# Shaping a minibinder against an AcrR family regulator

The starting design was a 67-residue minibinder that laid its first helix, several strands and their connecting loops against helices of an AcrR family transcriptional regulator from Nitrospirillum. All structures and binding effects described here were predicted by computation, and none was measured.

Target sequence: MVGNSRPDRPASPRPAPRKRPRQARSRALVDAILDATARVLVRDGYAALTTNAVATMAGVSIGSLYQYFPNRDALVLALRERHSRQMHALIVAQMAGEEPGLAIMIARTIRAAMQAHRLEPALHKVLATEAAHLETHHEKDETEGLLHALLERYALGAHAVVTVPDLRVATFVVGRMAHALIHAAVIDPPPGVDPDLLEGETVRAVMAYLTAGRDAA

Starting binder sequence: MSKAIAELLLSKIDKDSIKPGNVYEIDVLSFTAEDTGLEVSEDMEPVYEDDDFVIYYYDLSLYLEKK

Predicted starting complex, target first:
Amino acid sequence: MVGNSRPDRPASPRPAPRKRPRQARSRALVDAILDATARVLVRDGYAALTTNAVATMAGVSIGSLYQYFPNRDALVLALRERHSRQMHALIVAQMAGEEPGLAIMIARTIRAAMQAHRLEPALHKVLATEAAHLETHHEKDETEGLLHALLERYALGAHAVVTVPDLRVATFVVGRMAHALIHAAVIDPPPGVDPDLLEGETVRAVMAYLTAGRDAA
Amino acid sequence: MSKAIAELLLSKIDKDSIKPGNVYEIDVLSFTAEDTGLEVSEDMEPVYEDDDFVIYYYDLSLYLEKK
Repeated sequence: MVGNSRPDRPASPRPAPRKRPRQARSRALVDAILDATARVLVRDGYAALTTNAVATMAGVSIGSLYQYFPNRDALVLALRERHSRQMHALIVAQMAGEEPGLAIMIARTIRAAMQAHRLEPALHKVLATEAAHLETHHEKDETEGLLHALLERYALGAHAVVTVPDLRVATFVVGRMAHALIHAAVIDPPPGVDPDLLEGETVRAVMAYLTAGRDAA
Repeated sequence: MSKAIAELLLSKIDKDSIKPGNVYEIDVLSFTAEDTGLEVSEDMEPVYEDDDFVIYYYDLSLYLEKK
């Protein structure tokens, strides 16, 4: 019985597609389906999203869609993963110039992250609110992985200005602090607060945390 | 793209699996490179280049080519 098939899992926090893309044509088809999913999700909301509506929007047969995505939550999860990859790709692509000191690097990263949150704000909002229950395990770990590697470079490299006692804990603190403030600044800003001021204060808070031990002597 | 971030990405990706002339999509969250079956096009913006590799940004994604 083992063959090439396995049972689909019941509805769970992290459903996975039944088939992963393996070639350029499959990749193009999956992207078209996910583009359509994004458009239908923004138009109709999560509760009204259906695989038939997505197939119609993408111009594909429902059978082709099911080869890759067994249900609508698999579509939304895959879209969430792609959205996260695209936001991070934009962040790293926009950070230019020679290796700066830590303060400049943090400021550029936070600005790029704020710009990435504005890339598709309606999609981001729907994913963050109506589809929040579909968070991926990889999404959280991978985000902290990149930030951890960046902080390690500044803790151990020629710059050597990061003074926190535990880099993994520092990565968690910085990641949560920056994410909460960036999200608030873009999606749910405090009334009457200048976004540029909030960006600058986020940078200041992160820097104060990362370098606090240098001034404690 | 900063040199520091490009070097970090390239240090984590399995460079031995990258074939010259092929175009791979970089996943910066998992540090993987997946063969796309695409060819480099004039629409792809180079954002990093060293002696061995070019990284492009195109259509919200990062791509890697080995020279």

Target residues are labelled as such; all others belong to the binder. Met1 and Ser2 made backbone hydrogen bonds to target Met95. Ile5, Leu8, Phe31, Tyr57 and Leu62 covered a hydrophobic surface that included target Ala89, Val92 and Leu146, while Glu7 and Glu25 formed salt bridges with target Arg153 and Arg27, respectively. Each step applied several substitutions to the template, the best design up to that point, and was judged against it.

## The amino terminus and the strand face

Step 1 made Ser2→Ile/Ile5→Tyr/Leu29→Asn/Gly37→Ser. Ser2 and Ile5 had met target Met95, Leu29 had lain against target His88 and its neighbours, and Gly37 had grazed target Ala24. Predicted binding was about the same, and the template was kept. In a shifted pose, Ile2 reached target Pro100 and Met105, and Tyr5 and Asn29 hydrogen-bonded to target His88. Losses elsewhere, including the bond from Met1 to target Ala93, may have offset these gains.

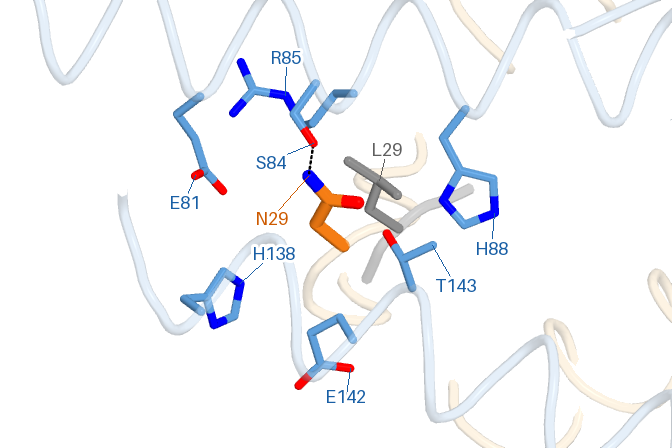
Leu29→Asn near target Ser84, Arg85 and His88, with the old side chain gray, the new one orange and target residues blue. These views use one predicted model apiece and draw its polar contacts as dashes; the description keeps to bonds found in a majority of the models.

Step 2 introduced Ser2→Thr/Glu25→Arg/Asp27→Ser/Leu62→Val, replacing residues that had contacted target Met95, Arg27, Arg85 and Val92, respectively. The set was predicted to destabilize the complex greatly and was dropped. No reliable pose emerged, although turning the acidic partner of an arginine into another arginine plausibly caused repulsion.

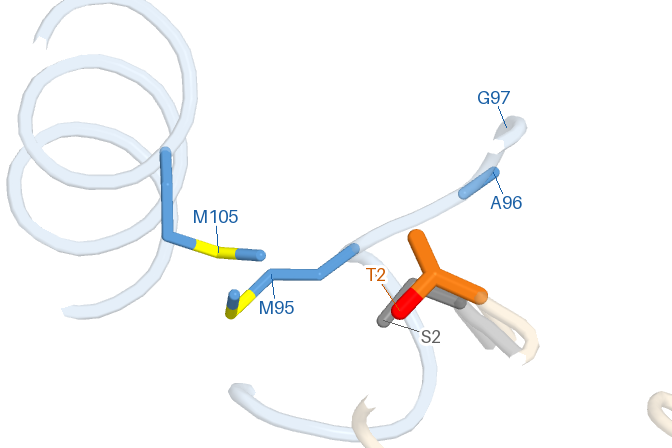
Ser2→Thr, overlaid on the template's pose, beside target Met95, Ala96 and Gly97.

In step 3, the substitutions were Asp27→Tyr/Val28→Ser/Thr36→Tyr/Asp59→Asn. The first three residues had rested on target Arg85, His88 and Arg27, respectively; Asp59 had no regular partner. Predicted binding was much weaker, so the template stood. The variant could not be placed with confidence, and crowding by the tyrosines is only one possible cause.

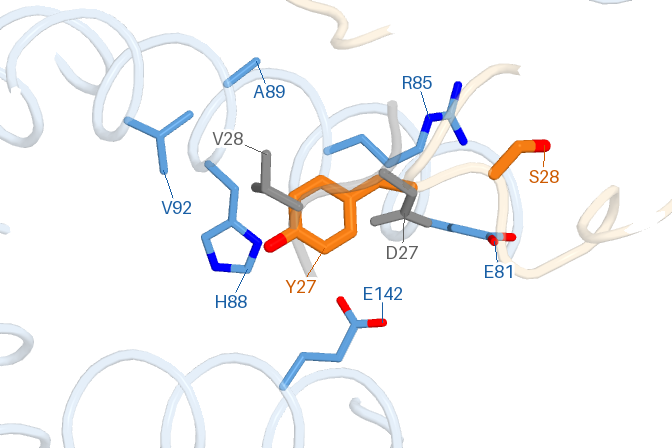
Asp27→Tyr/Val28→Ser with target Glu81, Arg85 and His88.

Step 4 combined Ser2→Tyr/Lys12→Trp/Asp35→Asn/Tyr57→His. Ser2 had bonded to target Met95 and Tyr57 had covered target Ala89, Leu90 and Ala93, while the others lacked stable contacts. The combination was predicted to be severely damaging and was discarded. Its pose was uncertain, but the smaller, more polar histidine may have suited that hydrophobic patch poorly.

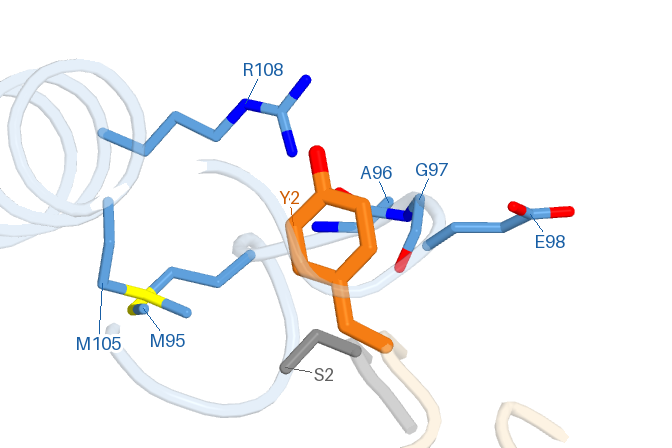
Ser2→Tyr, superimposed on the template's pose, near target Met95, Glu98 and Met105.

Step 5 paired Met1→Asp/Asp27→Ala. Met1 had leaned on target Val92, and Asp27 on target Arg85. Predicted binding fell sharply, and neither substitution was kept. No dependable structure was obtained. A carboxylate is costly to strip of water, so Asp1 may have been ill suited to the surface around target Val92.

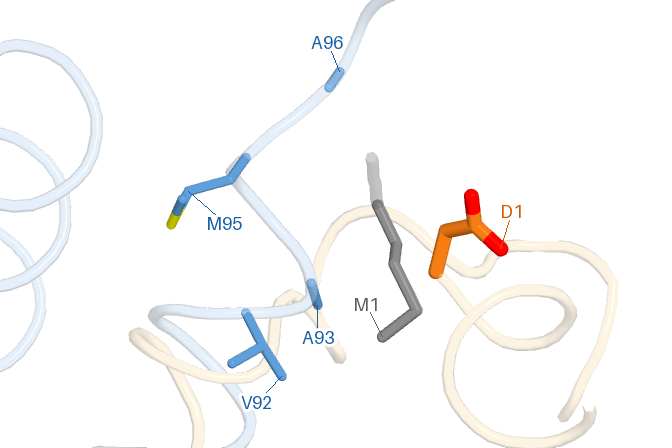
Met1→Asp, laid onto the template's pose, beside target Val92, Ala93 and Met95.

## The first helix and the polar rim

Step 6 made Leu8→Ile/Val28→Pro. Leu8 had touched target Leu146 and Ala149, and Val28 had touched target His88. The pair was predicted to stabilize the complex and became the template. The binder shifted, preserving those contacts while Ile8 added target Leu150, Phe31 reached target Gly145, and Asn22 hydrogen-bonded to target Arg20. Isoleucine may have fitted the helical surface better, or proline may have stiffened its loop; the effects were not separated.

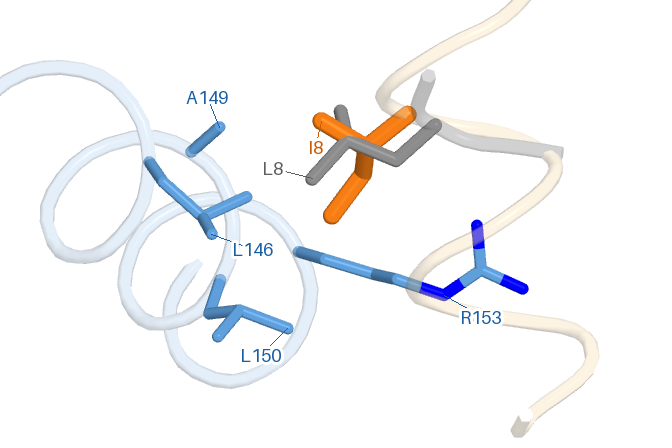
Leu8→Ile among target Leu146, Ala149, Leu150 and Arg153.

Step 7 tested Ala4→Gln/Asn22→Leu/Glu25→Lys/Asp27→Asn. Ala4 had sat against target Glu99 and Arg153, Asn22 had bonded to target Arg20, Glu25 had bridged target Arg27 and Arg85, and Asp27 had lain on target Arg85 near Glu81. The variant was predicted to be highly damaging and was set aside. Its placement was unresolved, but Lys25 probably faced like charges, and a leucine side chain could not supply the hydrogen bond of Asn22.

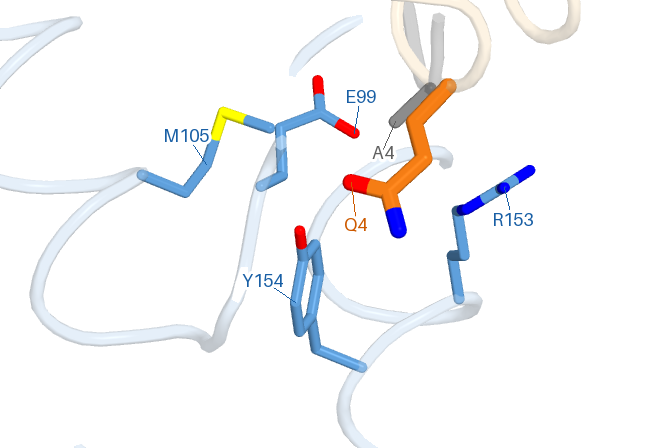
Ala4→Gln, overlaid on the template's pose, near target Glu99, Arg153 and Tyr154.

Step 8 brought Asn22→Asp/Leu60→Asn/Ser61→Asp/Glu65→Val. Asn22 had bonded to target Arg20, Leu60 had touched target Gln86 and Leu119, Ser61 had skimmed target Gln86 and Ala89, and Glu65 had no lasting contact. Predicted binding was stronger, and all four were carried forward. Asp22 formed a salt bridge with target Arg20, while Asp61 paired with target Arg85 and hydrogen-bonded to target Gln86. Asn60 stayed against that glutamine, and Val65 remained uninvolved. Matching acids to the target's arginines was the likeliest benefit.

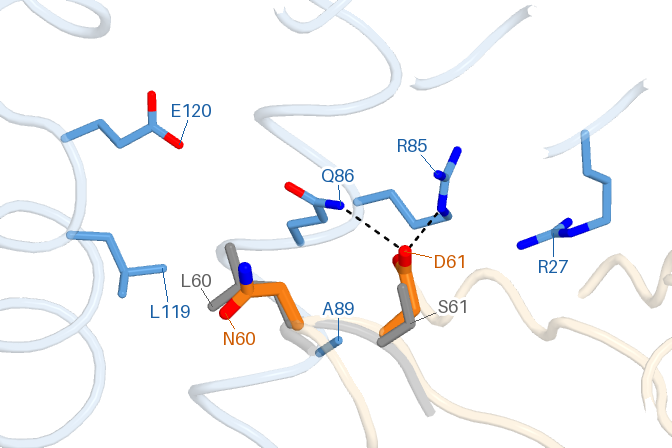
Leu60→Asn/Ser61→Asp beside target Arg85, Gln86 and Leu119.

## The hydrophobic centre and its borders

Step 9 made Glu25→Gln/Phe31→Met/Glu39→Lys/Tyr57→Ala. Glu25 had paired with target Arg27 and Arg85, and Glu39 had touched target Lys19. Phe31 had covered target Gly145 and Leu146, and Tyr57 the patch around target Leu90. The set was predicted to destabilize the complex and was not adopted. Met31 and Lys39 kept their neighbours, but Gln25 lost the salt bridges and Ala57 scarcely reached target Ala93. Uncovering the hydrophobic patch probably contributed.

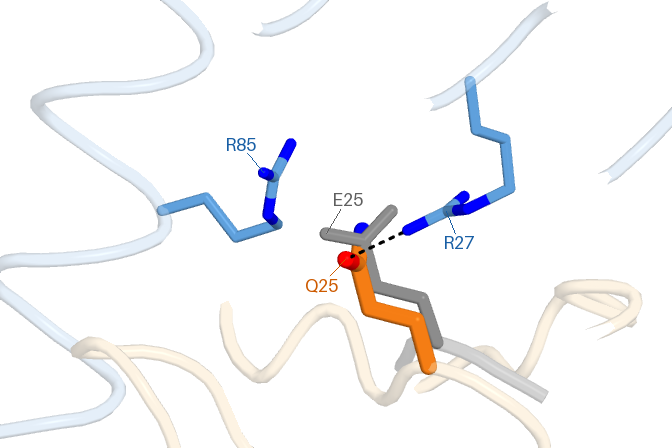
Glu25→Gln with target Arg27 and Arg85.

Step 10 introduced Ile8→Tyr/Pro28→Asp/Phe31→Gln/Asp35→Leu. Ile8 and Phe31 had shared target Leu146, Pro28 had rested on target His88, and Asp35 had paired with target Arg20. Predicted binding was far weaker, leaving the template unchanged. Tyr8 hydrogen-bonded to the backbone of target Leu146 but missed target Leu150, and Gln31 exchanged its packing for a hydrogen bond to target Glu142. Asp28 made only glancing contact, and Leu35 lost the salt bridge. The new hydrogen bonds apparently could not repay these losses.

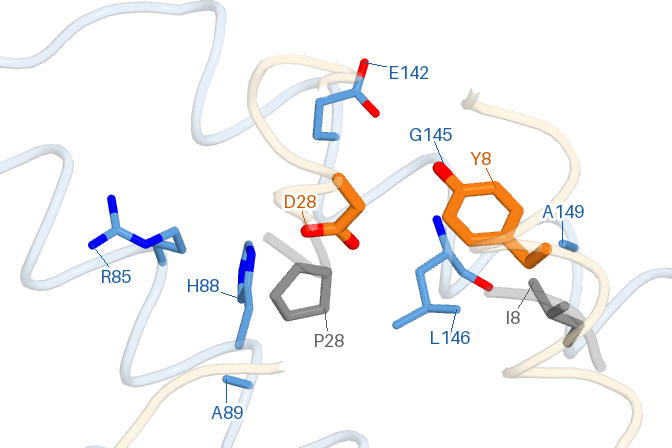
Ile8→Tyr/Pro28→Asp near target His88, Glu142, Leu146 and Ala149.

In step 11, Ser2→Leu/Asp22→Glu/Asn60→Leu/Tyr63→Asp replaced partners of target Met95, Arg20, Gln86 and Arg27, respectively. A large destabilization was predicted, and the template was retained. With no trustworthy pose, the cause remained unclear, particularly since Leu60 had been present in earlier templates.

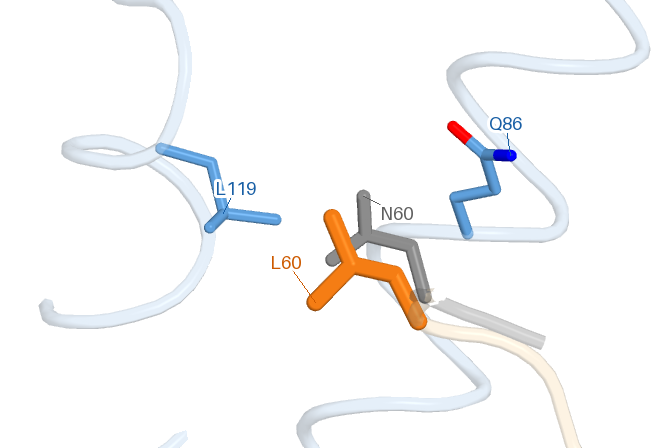
Asn60→Leu, superimposed on the template's pose, beside target Gln86 and Leu119.

Step 12 tested Lys3→Arg/Glu7→Met/Glu25→Ile/Leu62→Tyr. Lys3 had brushed target Gly97, Glu7 had paired with target Arg153, Glu25 with target Arg27 and Arg85, and Leu62 had lain on target Ala89 and Val92. The set was predicted to be very damaging and was rejected. The binder's position was undetermined. Removing both acids together may have been costly, or Tyr62 may have lacked room.

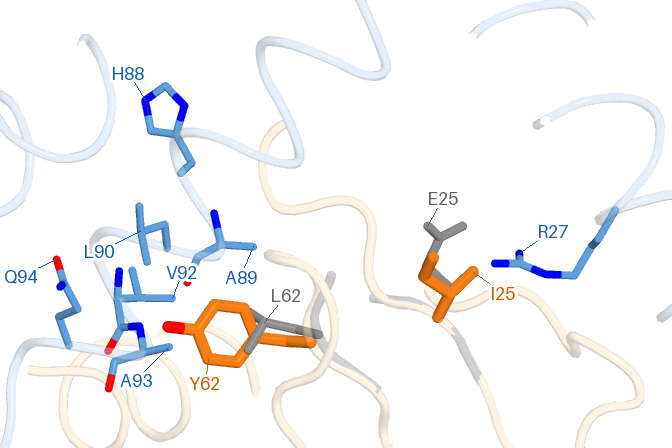
Leu62→Tyr/Glu25→Ile, laid onto the template's pose, with target Arg27, Ala89 and Val92.

Step 13 combined Ala4→Tyr/Glu25→Leu/Leu29→Gly/Tyr57→Phe. Ala4 had touched target Glu99 and Arg153, Glu25 had bridged target Arg27 and Arg85, Leu29 had met target Ser84 and His88, and Tyr57 had covered target Ala89, Leu90 and Ala93. The combination was predicted to be advantageous and became the template. Tyr4 extended to target Pro100, and nearby Ser2 gained hydrogen bonds to the backbone of target Met95 and Ala96. Phe57 preserved the ring's contacts, Leu25 lay along target Arg85, and Gly29 made little contact. Better seating of the amino terminus may explain the gain, and the Glu25 salt bridges appeared dispensable in this setting.

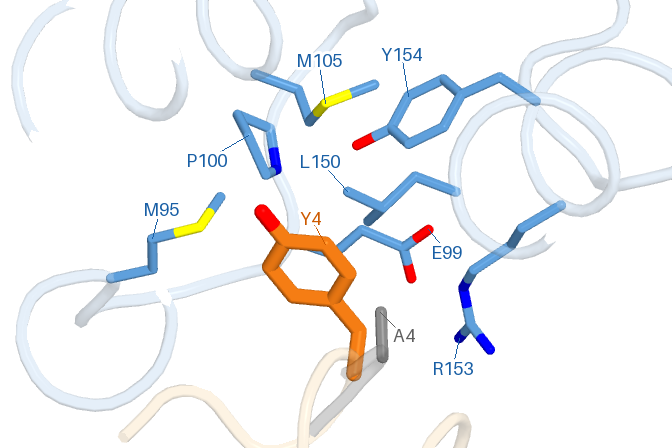
Ala4→Tyr beside target Glu99, Pro100 and Arg153.

## The target's amino-terminal arm and the surrounding surface

Step 14 paired Phe31→Met/Glu39→Trp. Phe31 had covered target Gly145, Leu146 and Ala149, while Glu39 had run along target Pro17 to Lys19, making a backbone hydrogen bond. Predicted binding was weaker, and the pair was dropped. Met31 kept the same partners, but the pose moved, Trp39 met target Arg6 instead, and Gly21 and Asp22 lost their links to target Lys19. Disturbance of this arm was a plausible cause, although losing the Phe31 ring may also have mattered.

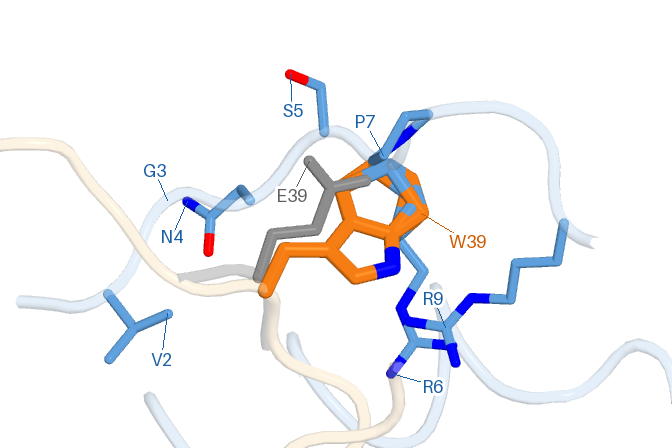
Glu39→Trp, with the old binder laid onto the new pose, near target Ser5, Arg6 and Pro7.

Step 15 made Asp61→Trp/Tyr63→Gln. Asp61 had engaged target Arg85 and Gln86, whereas Tyr63 no longer had a consistent partner. The substitutions were predicted to be damaging, so the template stayed. Trp61 lay against target Arg82, Arg85 and Gln86 without the former salt bridge or hydrogen bond, and Glu7 lost its pairing with target Arg153. This polar site seemed to favor complementary charge over bulk.

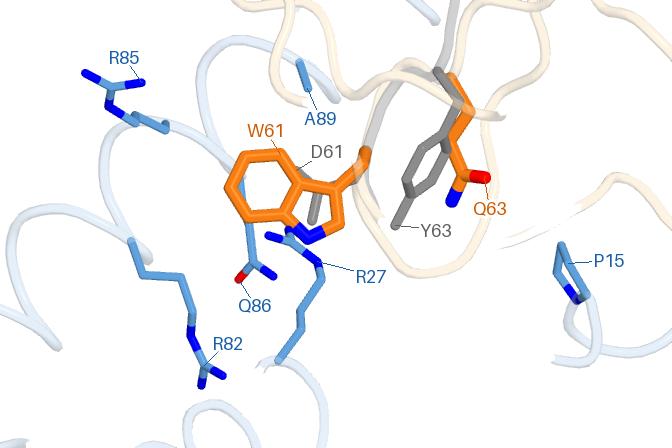
Asp61→Trp/Tyr63→Gln with target Arg27, Arg82, Arg85 and Gln86.

Step 16 introduced Lys12→Arg/Ser30→Lys/Asp43→Glu/Asp59→Lys. Lys12 had formed a salt bridge with target Glu152, Asp59 had grazed target Gln86, and the others had no persistent contacts. The set was predicted to be tolerated without clear gain and was not carried forward. Arg12 kept the bridge and touched target Ala149, while Phe57 lost target Ala89. The other substitutions remained peripheral, which probably explains their lack of effect.

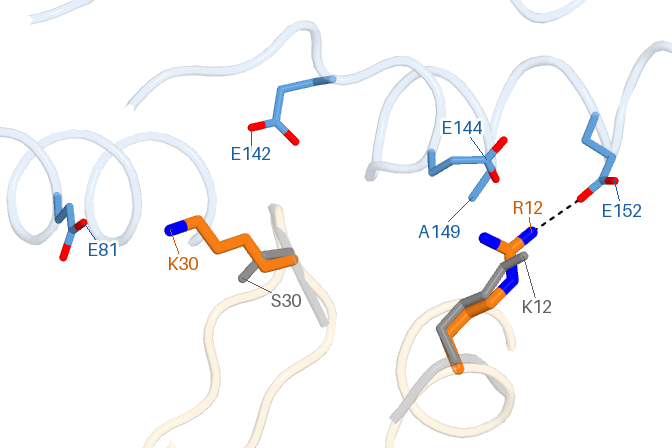
Lys12→Arg/Ser30→Lys near target Glu81, Ala149 and Glu152.

Step 17 tested Asp22→Gly/Asp27→Asn/Gly29→Ser/Asp59→Asn. Asp22 had paired with target Lys19 and Arg20, Asp27 had rested on target Arg85, and the others had made only faint contact. Predicted binding was essentially unchanged, and the template remained. Gly22 lost the salt bridges, Asn27 stayed on target Arg85, and Ser29 settled against target His88. Either the bridges contributed little, as is common near solvent, or the other substitutions compensated.

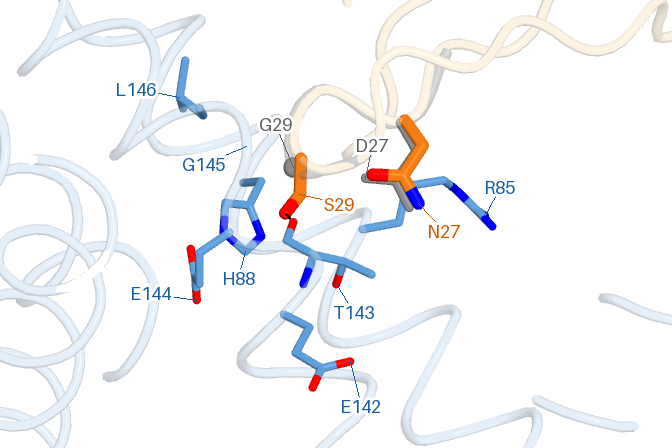
Gly29→Ser/Asp27→Asn beside target Arg85, His88 and Glu142.

Step 18 combined Ser2→Phe/Ile8→Trp/Gly37→Ser/Leu62→Trp. Ser2 had hydrogen-bonded to the backbone of target Met95 to Gly97, and Gly37 to that of target Lys19 and Arg20. Ile8 had fitted against target Ala149, Leu150 and Arg153, and Leu62 against target Ala89. The variant was predicted to destabilize the complex severely and was discarded. No credible pose was found. Three large rings may have overfilled the interface, and Phe2 lacked the serine's hydrogen-bonding hydroxyl.

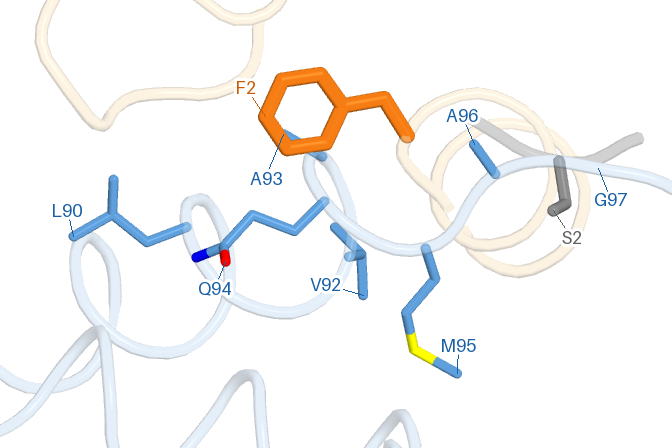
Ser2→Phe, overlaid on the template's pose, near target Met95, Ala96 and Gly97.

## The whole interface

The best design was the template from step 13, which also carried the substitutions of steps 6 and 8. Its predicted binding was far stronger than that of the starting design, and its interface was modelled with confidence.

Final binder sequence: MSKYIAEILLSKIDKDSIKPGDVYLIDPGSFTAEDTGLEVSEDMEPVYEDDDFVIYFYDNDLYLVKK

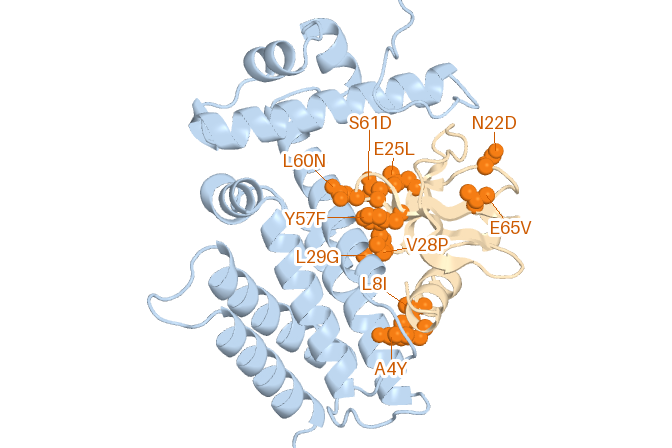
The final complex, with the target pale blue, the binder pale orange and side chains that differ from the start shown as orange spheres.

Because substitutions always came in groups, preferences at single positions remain inferences. The predictions favored a closely fitted hydrophobic centre: Met1 and Ile5 on target Val92, Ile8 and Phe31 on the target helix around Ala149, and Pro28, Phe57 and Leu62 around target Ala89. Beside it, they favored a small hydrogen-bonding residue at binder position 2, although isoleucine was tolerated in one set, and an aromatic ring at position 4 reaching target Pro100.

At the rim, the predictions favored complementary charges, with Asp61 facing target Arg85, Glu7 facing target Arg153, Asp35 facing target Arg20, and lysine or arginine at position 12 facing target Glu152. Gly37 and Glu39 held the target's arm through backbone hydrogen bonds. Binder positions 22, 29, 30, 43 and 59 were more permissive, and position 25 accepted leucine in place of glutamate.

The features to avoid were those that accompanied weaker predicted binding: positive charge at binder position 25, acids at positions 1 and 28, large aromatics at 8, 39, 61 and 62, and loss of the six-membered aromatic ring at 31 or 57.